The target was a restriction endonuclease type IV Mrr domain-containing protein from Methanomicrobia.

Target sequence: MKHETSNDSFAVGSRFEDYVENLFSKKYFSIVEKTHSTETNKERYVESSMNPDFVFRYIPTGEMFAVECKYRSGLKQGMLDWTNPGQLDRYRKFSQERKIPVFIVIGLDGSDDEPGEMFNIPLEEAKYPKLYPSVFNMFSRPPKKSFFWKNGKLY

Starting minibinder sequence, 83 residues: DPDVALFSQRTTSQLRESLAGGKKRFARLMKYSDPGSPNTRAQAAHRIHHIRALREALERKLAAGDNNTRTDAEDEEALQREQ

Every structure and binding effect described here was predicted by computation, not measured.

The first trial made Arg10Ser in a binder loop, where the arginine hydrogen-bonded to target Ser140 and lay against Arg141 and Pro142. With this substitution, predicted affinity fell sharply. The variant could not be placed reliably on the target, probably because serine was too short to cover that target loop. The starting sequence remained the working design.

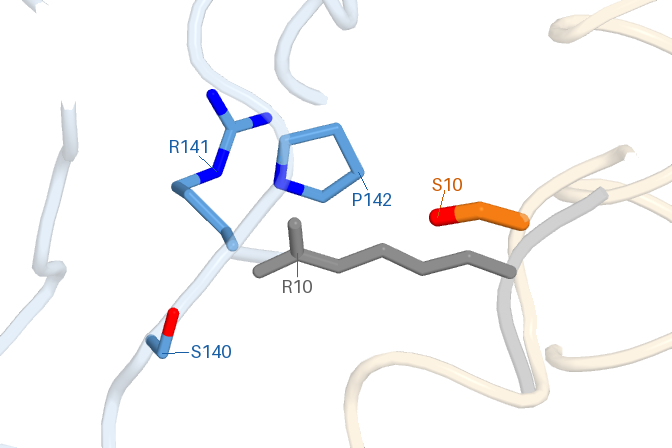
Arg10Ser laid onto the earlier pose, with the old side chain gray, the new one orange, and target Ser140, Arg141 and Pro142 blue. Each close-up shows one of several predicted models, with close polar atoms joined by dashes; only those that persist from model to model count as bonds in the text.

Asp3Leu replaced a helix 1 aspartate that rested against target Asn137. This variant was predicted to bind better and became the working design. Leucine kept that contact and binder Pro2 reached target Met138, while binder Gln14 and Glu17 stopped packing against target Pro142 and Lys144. A nonpolar side chain likely suited this uncharged patch better than a carboxylate, which is costly to withdraw from water.

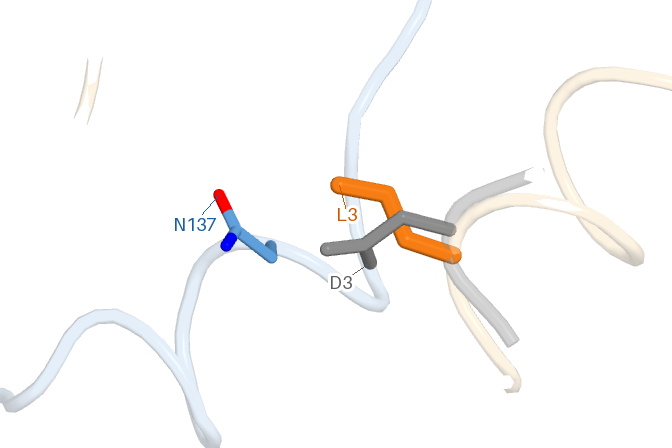
Asp3Leu beside target Asn137.

Pro2Met and Leu6Asp together changed two helix 1 residues that touched target Met138. With both made, modelled binding went down steeply, and the pair was dropped. No dependable binding arrangement emerged. A charge pressed against methionine was a plausible cause, but its effect could not be separated from the loss of the proline.

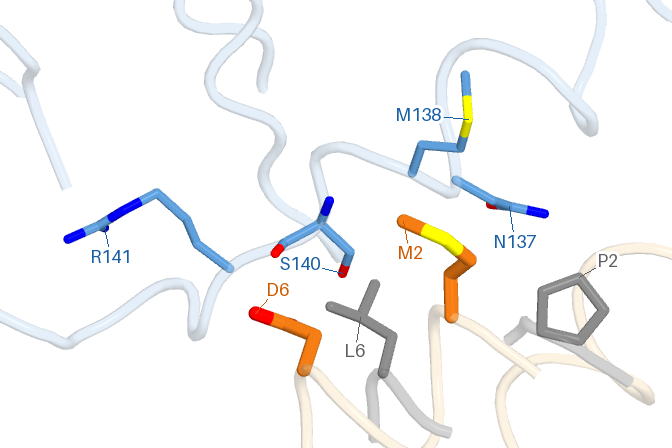
Leu6Asp and Pro2Met near target Asn137, Met138, Ser140 and Arg141.

Leu6Val alone shortened the same binder leucine against target Met138. When valine went in, predicted affinity rose, and the substitution was kept. Valine still touched Met138, binder Arg10 gained a hydrogen bond to the backbone of target Arg141, and binder Gln14 returned to target Pro142. In this background, the smaller hydrophobic group may have let the neighboring loop settle closer.

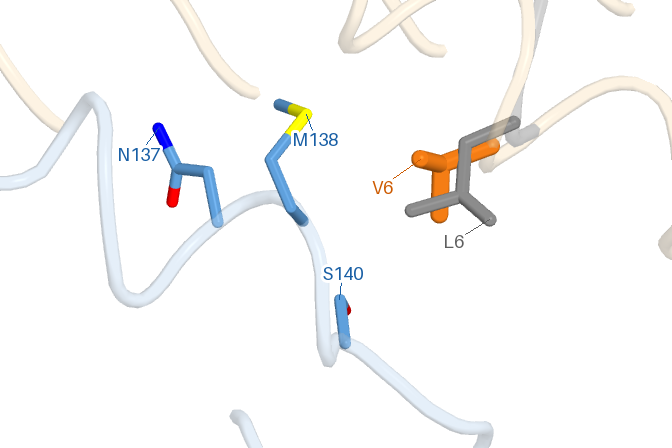
Leu6Val with target Asn137, Met138 and Ser140.

The next trial paired Glu17Pro in helix 2 with Leu79Arg in helix 4. The glutamate formed a salt bridge with target Lys144, whereas the leucine had no persistent partner. The variant was predicted to bind far worse and was set aside. Its position on the target was uncertain. Proline removed the charge and may have distorted the helix, though the new arginine could also have contributed.

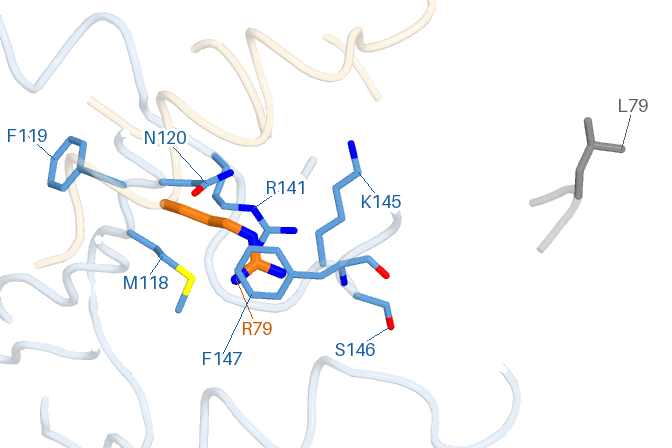
Leu79Arg laid onto the earlier pose, near target residues including Phe119, Arg141, Lys145 and Phe147.

Arg10Gly and Gln14Ala trimmed two binder side chains that met target Pro142, the arginine also hydrogen-bonding to target Ser140 and the Arg141 backbone. Once both were made, computed binding dropped a long way, so neither was retained. The complex had no trustworthy structure. As with serine, lost bulk at position 10 was a likely cause, perhaps compounded by glycine's flexibility and the shorter residue in helix 2.

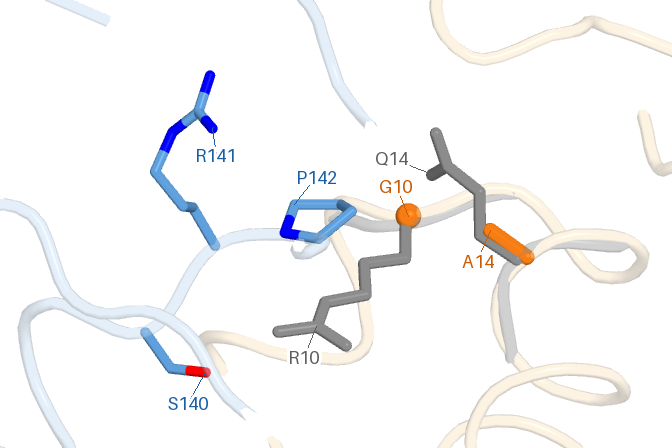
Arg10Gly and Gln14Ala laid onto the earlier pose, beside target Ser140, Arg141 and Pro142.

Arg25Gln altered a helix 2 arginine that lay against target Asp109 and Gly116, forming a salt bridge with the former and a hydrogen bond to the latter's backbone. With glutamine there, predicted affinity fell heavily, and arginine stayed. Glutamine still touched Gly116 and bonded to the backbone of target Gly110, while binder Gln43 bonded to target Asp109. These neutral contacts apparently could not replace arginine's reach and positive charge beside an acidic patch.

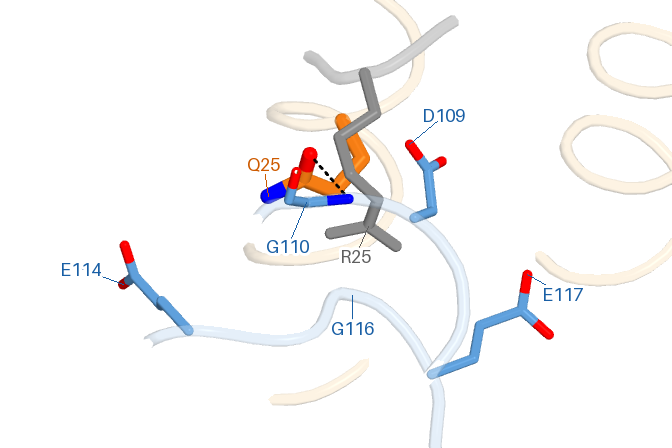
Arg25Gln among target Asp109, Gly110, Glu114, Gly116 and Glu117.

Glu76Gln neutralized a helix 4 residue that leaned on target Phe148. The variant was expected to bind about as well as the working design and was not adopted. Glutamine made the same contact, suggesting that the negative charge mattered little there.

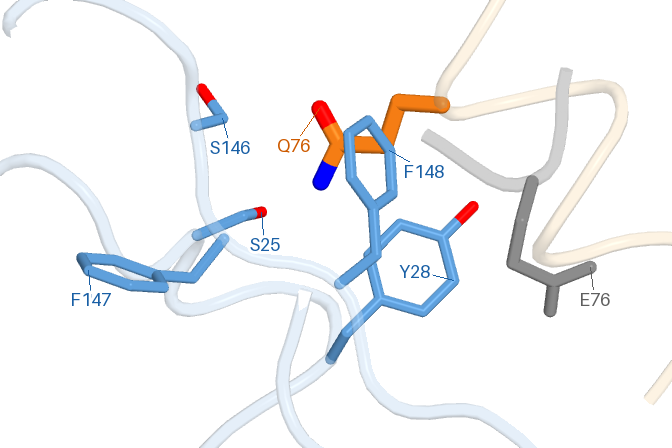
Glu76Gln near target Tyr28, Ser146, Phe147 and Phe148, with the old binder laid onto the new pose.

Arg81Glu reversed the charge of a helix 4 residue with no lasting target contact. After this substitution, modelled binding stayed put, as did the working design. Glutamate also found no partner, which probably explained the tolerance. Binder Gln80 gained a hydrogen bond to the backbone of target Phe147 without evident benefit.

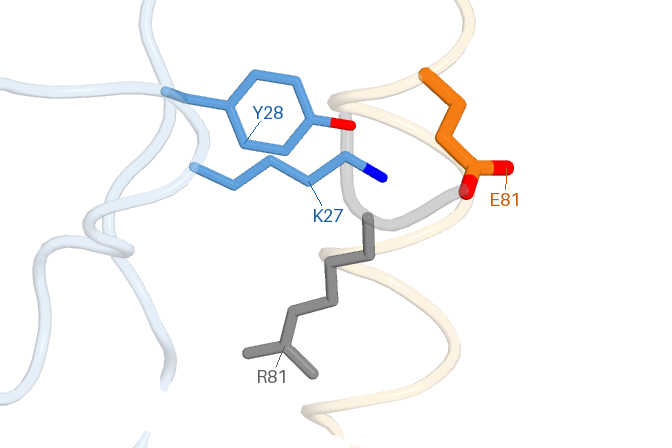
Arg81Glu near target Lys27 and Tyr28, with the old binder laid onto the new pose.

Glu76Ala returned to the binder glutamate on target Phe148 and cut it back to a methyl group. When alanine was put in, predicted affinity rose, and it joined the working design. Alanine sat against target Lys145 and Ser146. Binder Asp72, Asp75 and His50 gained contacts with target Lys144, Lys145 and Phe119, respectively, while binder Gln14 left target Pro142. Since glutamine had made no clear difference, smaller size seemed the likelier reason, perhaps letting helix 4 approach the lysine-bearing loop.

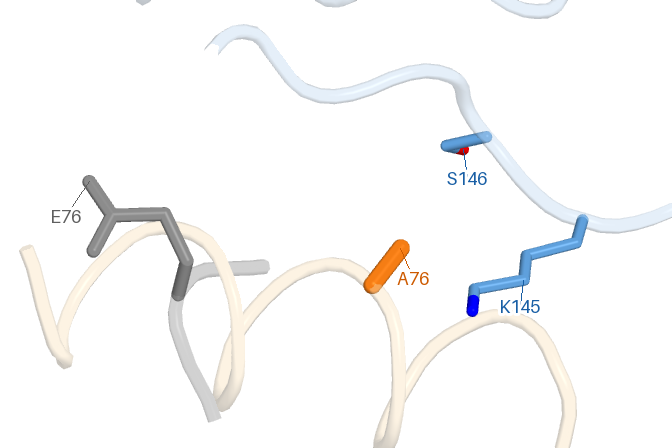
Glu76Ala against target Lys145 and Ser146, with the old binder laid onto the new pose.

Arg47Ser replaced a helix 3 arginine that formed a salt bridge with target Asp109. This variant was predicted to bind about the same and was not carried forward. Serine made no consistent contact, so the bridge appeared dispensable, possibly because binder Arg25 already engaged the same aspartate.

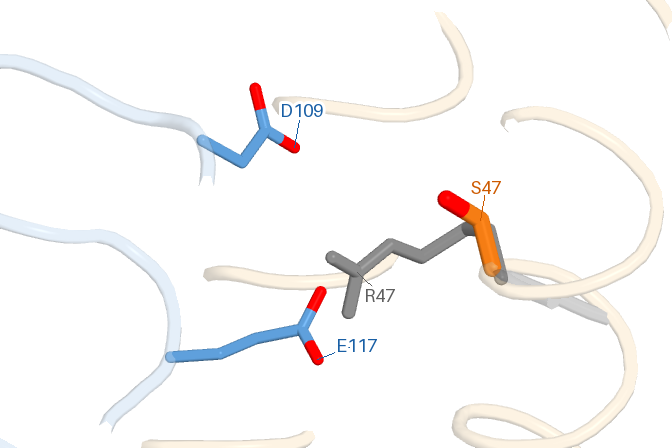
Arg47Ser with target Asp109 and Glu117.

Asn39Leu changed a helix 3 asparagine that hydrogen-bonded to the backbone of target Gln77. With leucine in place, computed binding went down, and asparagine was retained. Leucine only grazed Gln77. Its side chain could not form hydrogen bonds, which likely made it a poor partner for exposed loop backbone.

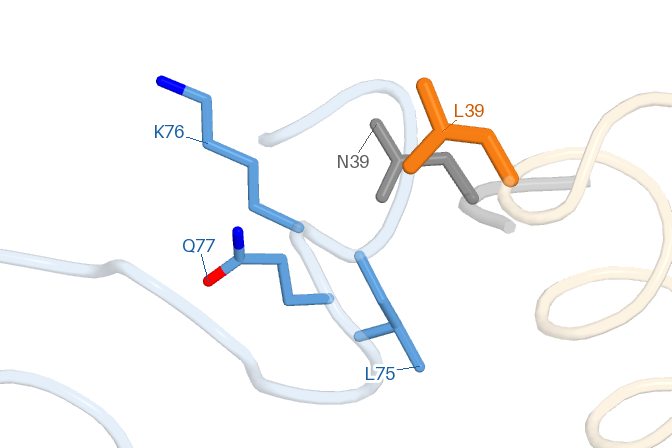
Asn39Leu beside target Leu75, Lys76 and Gln77.

Arg47Lys and His50Arg came together in helix 3. The original arginine paired with target Asp109, while the histidine hydrogen-bonded to target Glu117 and Asn137 and rested against Phe119 and Asn137. When both went in, predicted affinity increased, and both were kept. Binder Lys47 formed salt bridges with target Asp109 and Glu117, and binder Arg50 formed another with Glu117 and hydrogen-bonded to target Ser140. Binder Asn39 added bonds to the backbone of target Leu75 and Gly78 and touched Lys76, although binder Arg25 lost its salt bridge to target Asp109. Better charge pairing around Glu117 was a reasonable explanation, but neither substitution could be credited alone.

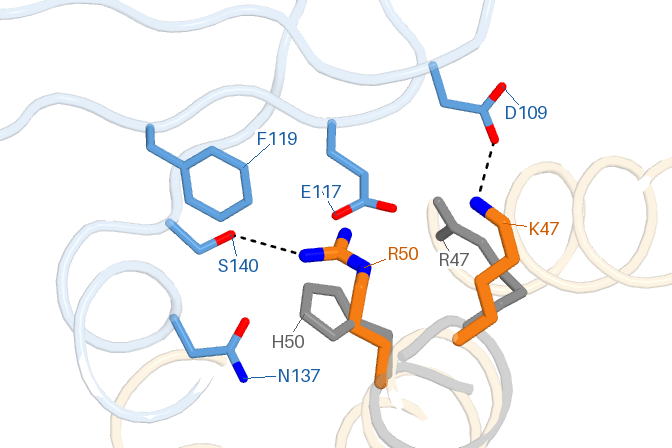
His50Arg and Arg47Lys with target Asp109, Glu117, Phe119, Asn137 and Ser140.

Arg10Trp was combined with Gln80Val. The loop arginine hydrogen-bonded to target Ser140 and the Arg141 backbone and lay along Arg141 and Pro142. The helix 4 glutamine touched target Tyr28, Tyr58 and Phe148, bonding to Tyr58 and the Trp149 backbone. The double variant was predicted to bind better and became the working design. Tryptophan covered target Ser140 through Pro142, while valine held no stable contact. Binder Gln14 and Glu17 regained their packing against target Pro142 and Lys144, and binder Asp72 and Asp75 let go of target Lys144 and Lys145. Broad coverage at position 10 may have mattered more than hydrogen bonding, though the two substitutions were never tested separately.

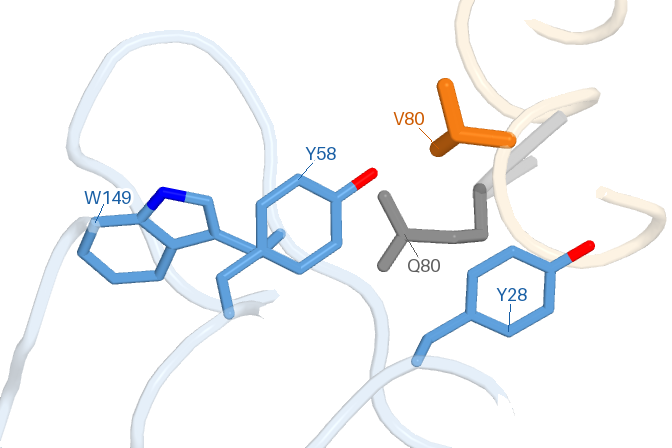
Gln80Val near target Tyr28, Tyr58 and Trp149, with the old binder laid onto the new pose.

Val6Leu restored the original helix 1 residue where valine touched target Met138. With this reversal, modelled binding barely moved, and valine stayed. Leucine contacted target Met138 and Ser140. Valine's earlier advantage therefore seemed to depend on the surrounding sequence, in a way the contacts did not explain.

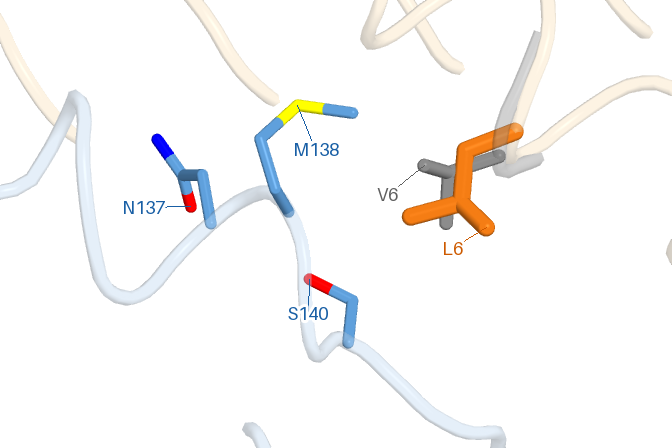
Val6Leu with target Asn137, Met138 and Ser140.

Leu3Ile changed the branching of the helix 1 residue against target Asn137. When isoleucine was introduced, predicted affinity held, and the working design kept leucine. The Asn137 contact persisted, and binder Phe7 and Val80 picked up target Ser140 and Tyr28. Either hydrophobic shape apparently served.

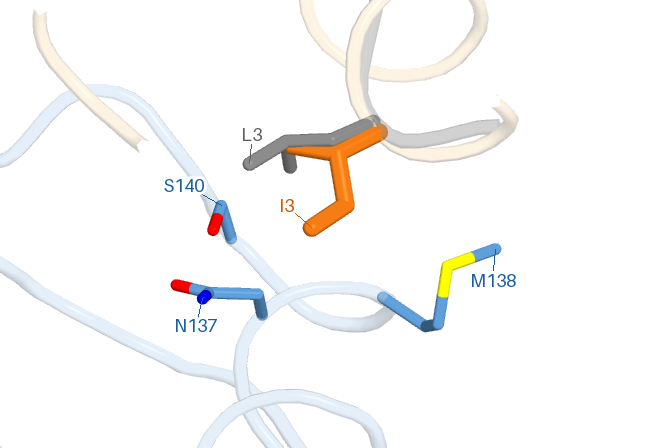
Leu3Ile beside target Asn137, Met138 and Ser140.

Glu82Phe replaced a helix 4 glutamate that had no regular target partner. The variant was expected to bind about equally well and was not taken up. Although binder Leu79 gained a contact with target Phe148, the new ring found none, probably because it lay too far from the target.

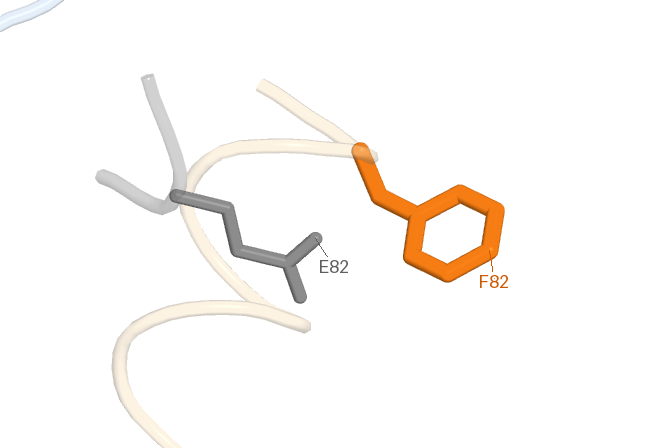
Glu82Phe with the old binder laid onto the new pose and no target residue close enough to draw.

The best design overall carried Asp3Leu, Leu6Val, Arg10Trp, Arg47Lys, His50Arg, Glu76Ala and Gln80Val. It was predicted to bind far better than the starting design, with a confidently modelled interface.

Final sequence: DPLVAVFSQWTTSQLRESLAGGKKRFARLMKYSDPGSPNTRAQAAHKIHRIRALREALERKLAAGDNNTRTDAEDAEALVREQ

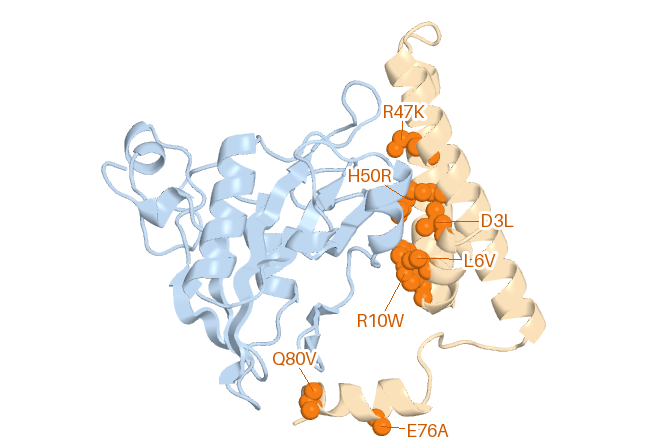
The whole final complex, with the target pale blue, the binder pale orange, and side chains that differ from the start as orange spheres.

Taken together, the predictions favored nonpolar binder residues against target Asn137 and Met138: leucine or isoleucine at position 3, and valine or leucine at position 6, alongside Pro2. They favored a large side chain at binder position 10 across target Ser140 to Pro142, with tryptophan in the best design. Beside it, binder Gln14 met target Pro142 and binder Glu17 paired with target Lys144.

Around target Asp109 and Glu117, the predictions favored positive charge from binder Arg25 and the Lys47 and Arg50 pair, with position 25 much less tolerant than 47 of the neutral replacement tried. The target backbone from Leu75 to Gly78 suited a hydrogen-bonding residue such as binder Asn39. Binder Gln43 and His46 also lined the interface, bonding to the target's Leu75 backbone and Glu117, but were never varied. Helix 4 made no sustained contact in the final model, although alanine had been preferred at position 76, and substitutions at 81 and 82 changed little.

The predictions argued against a small residue at binder position 10, glutamine at 25 and leucine at 39. On the less direct evidence of paired substitutions, they also argued against aspartate at 6 and proline at 17.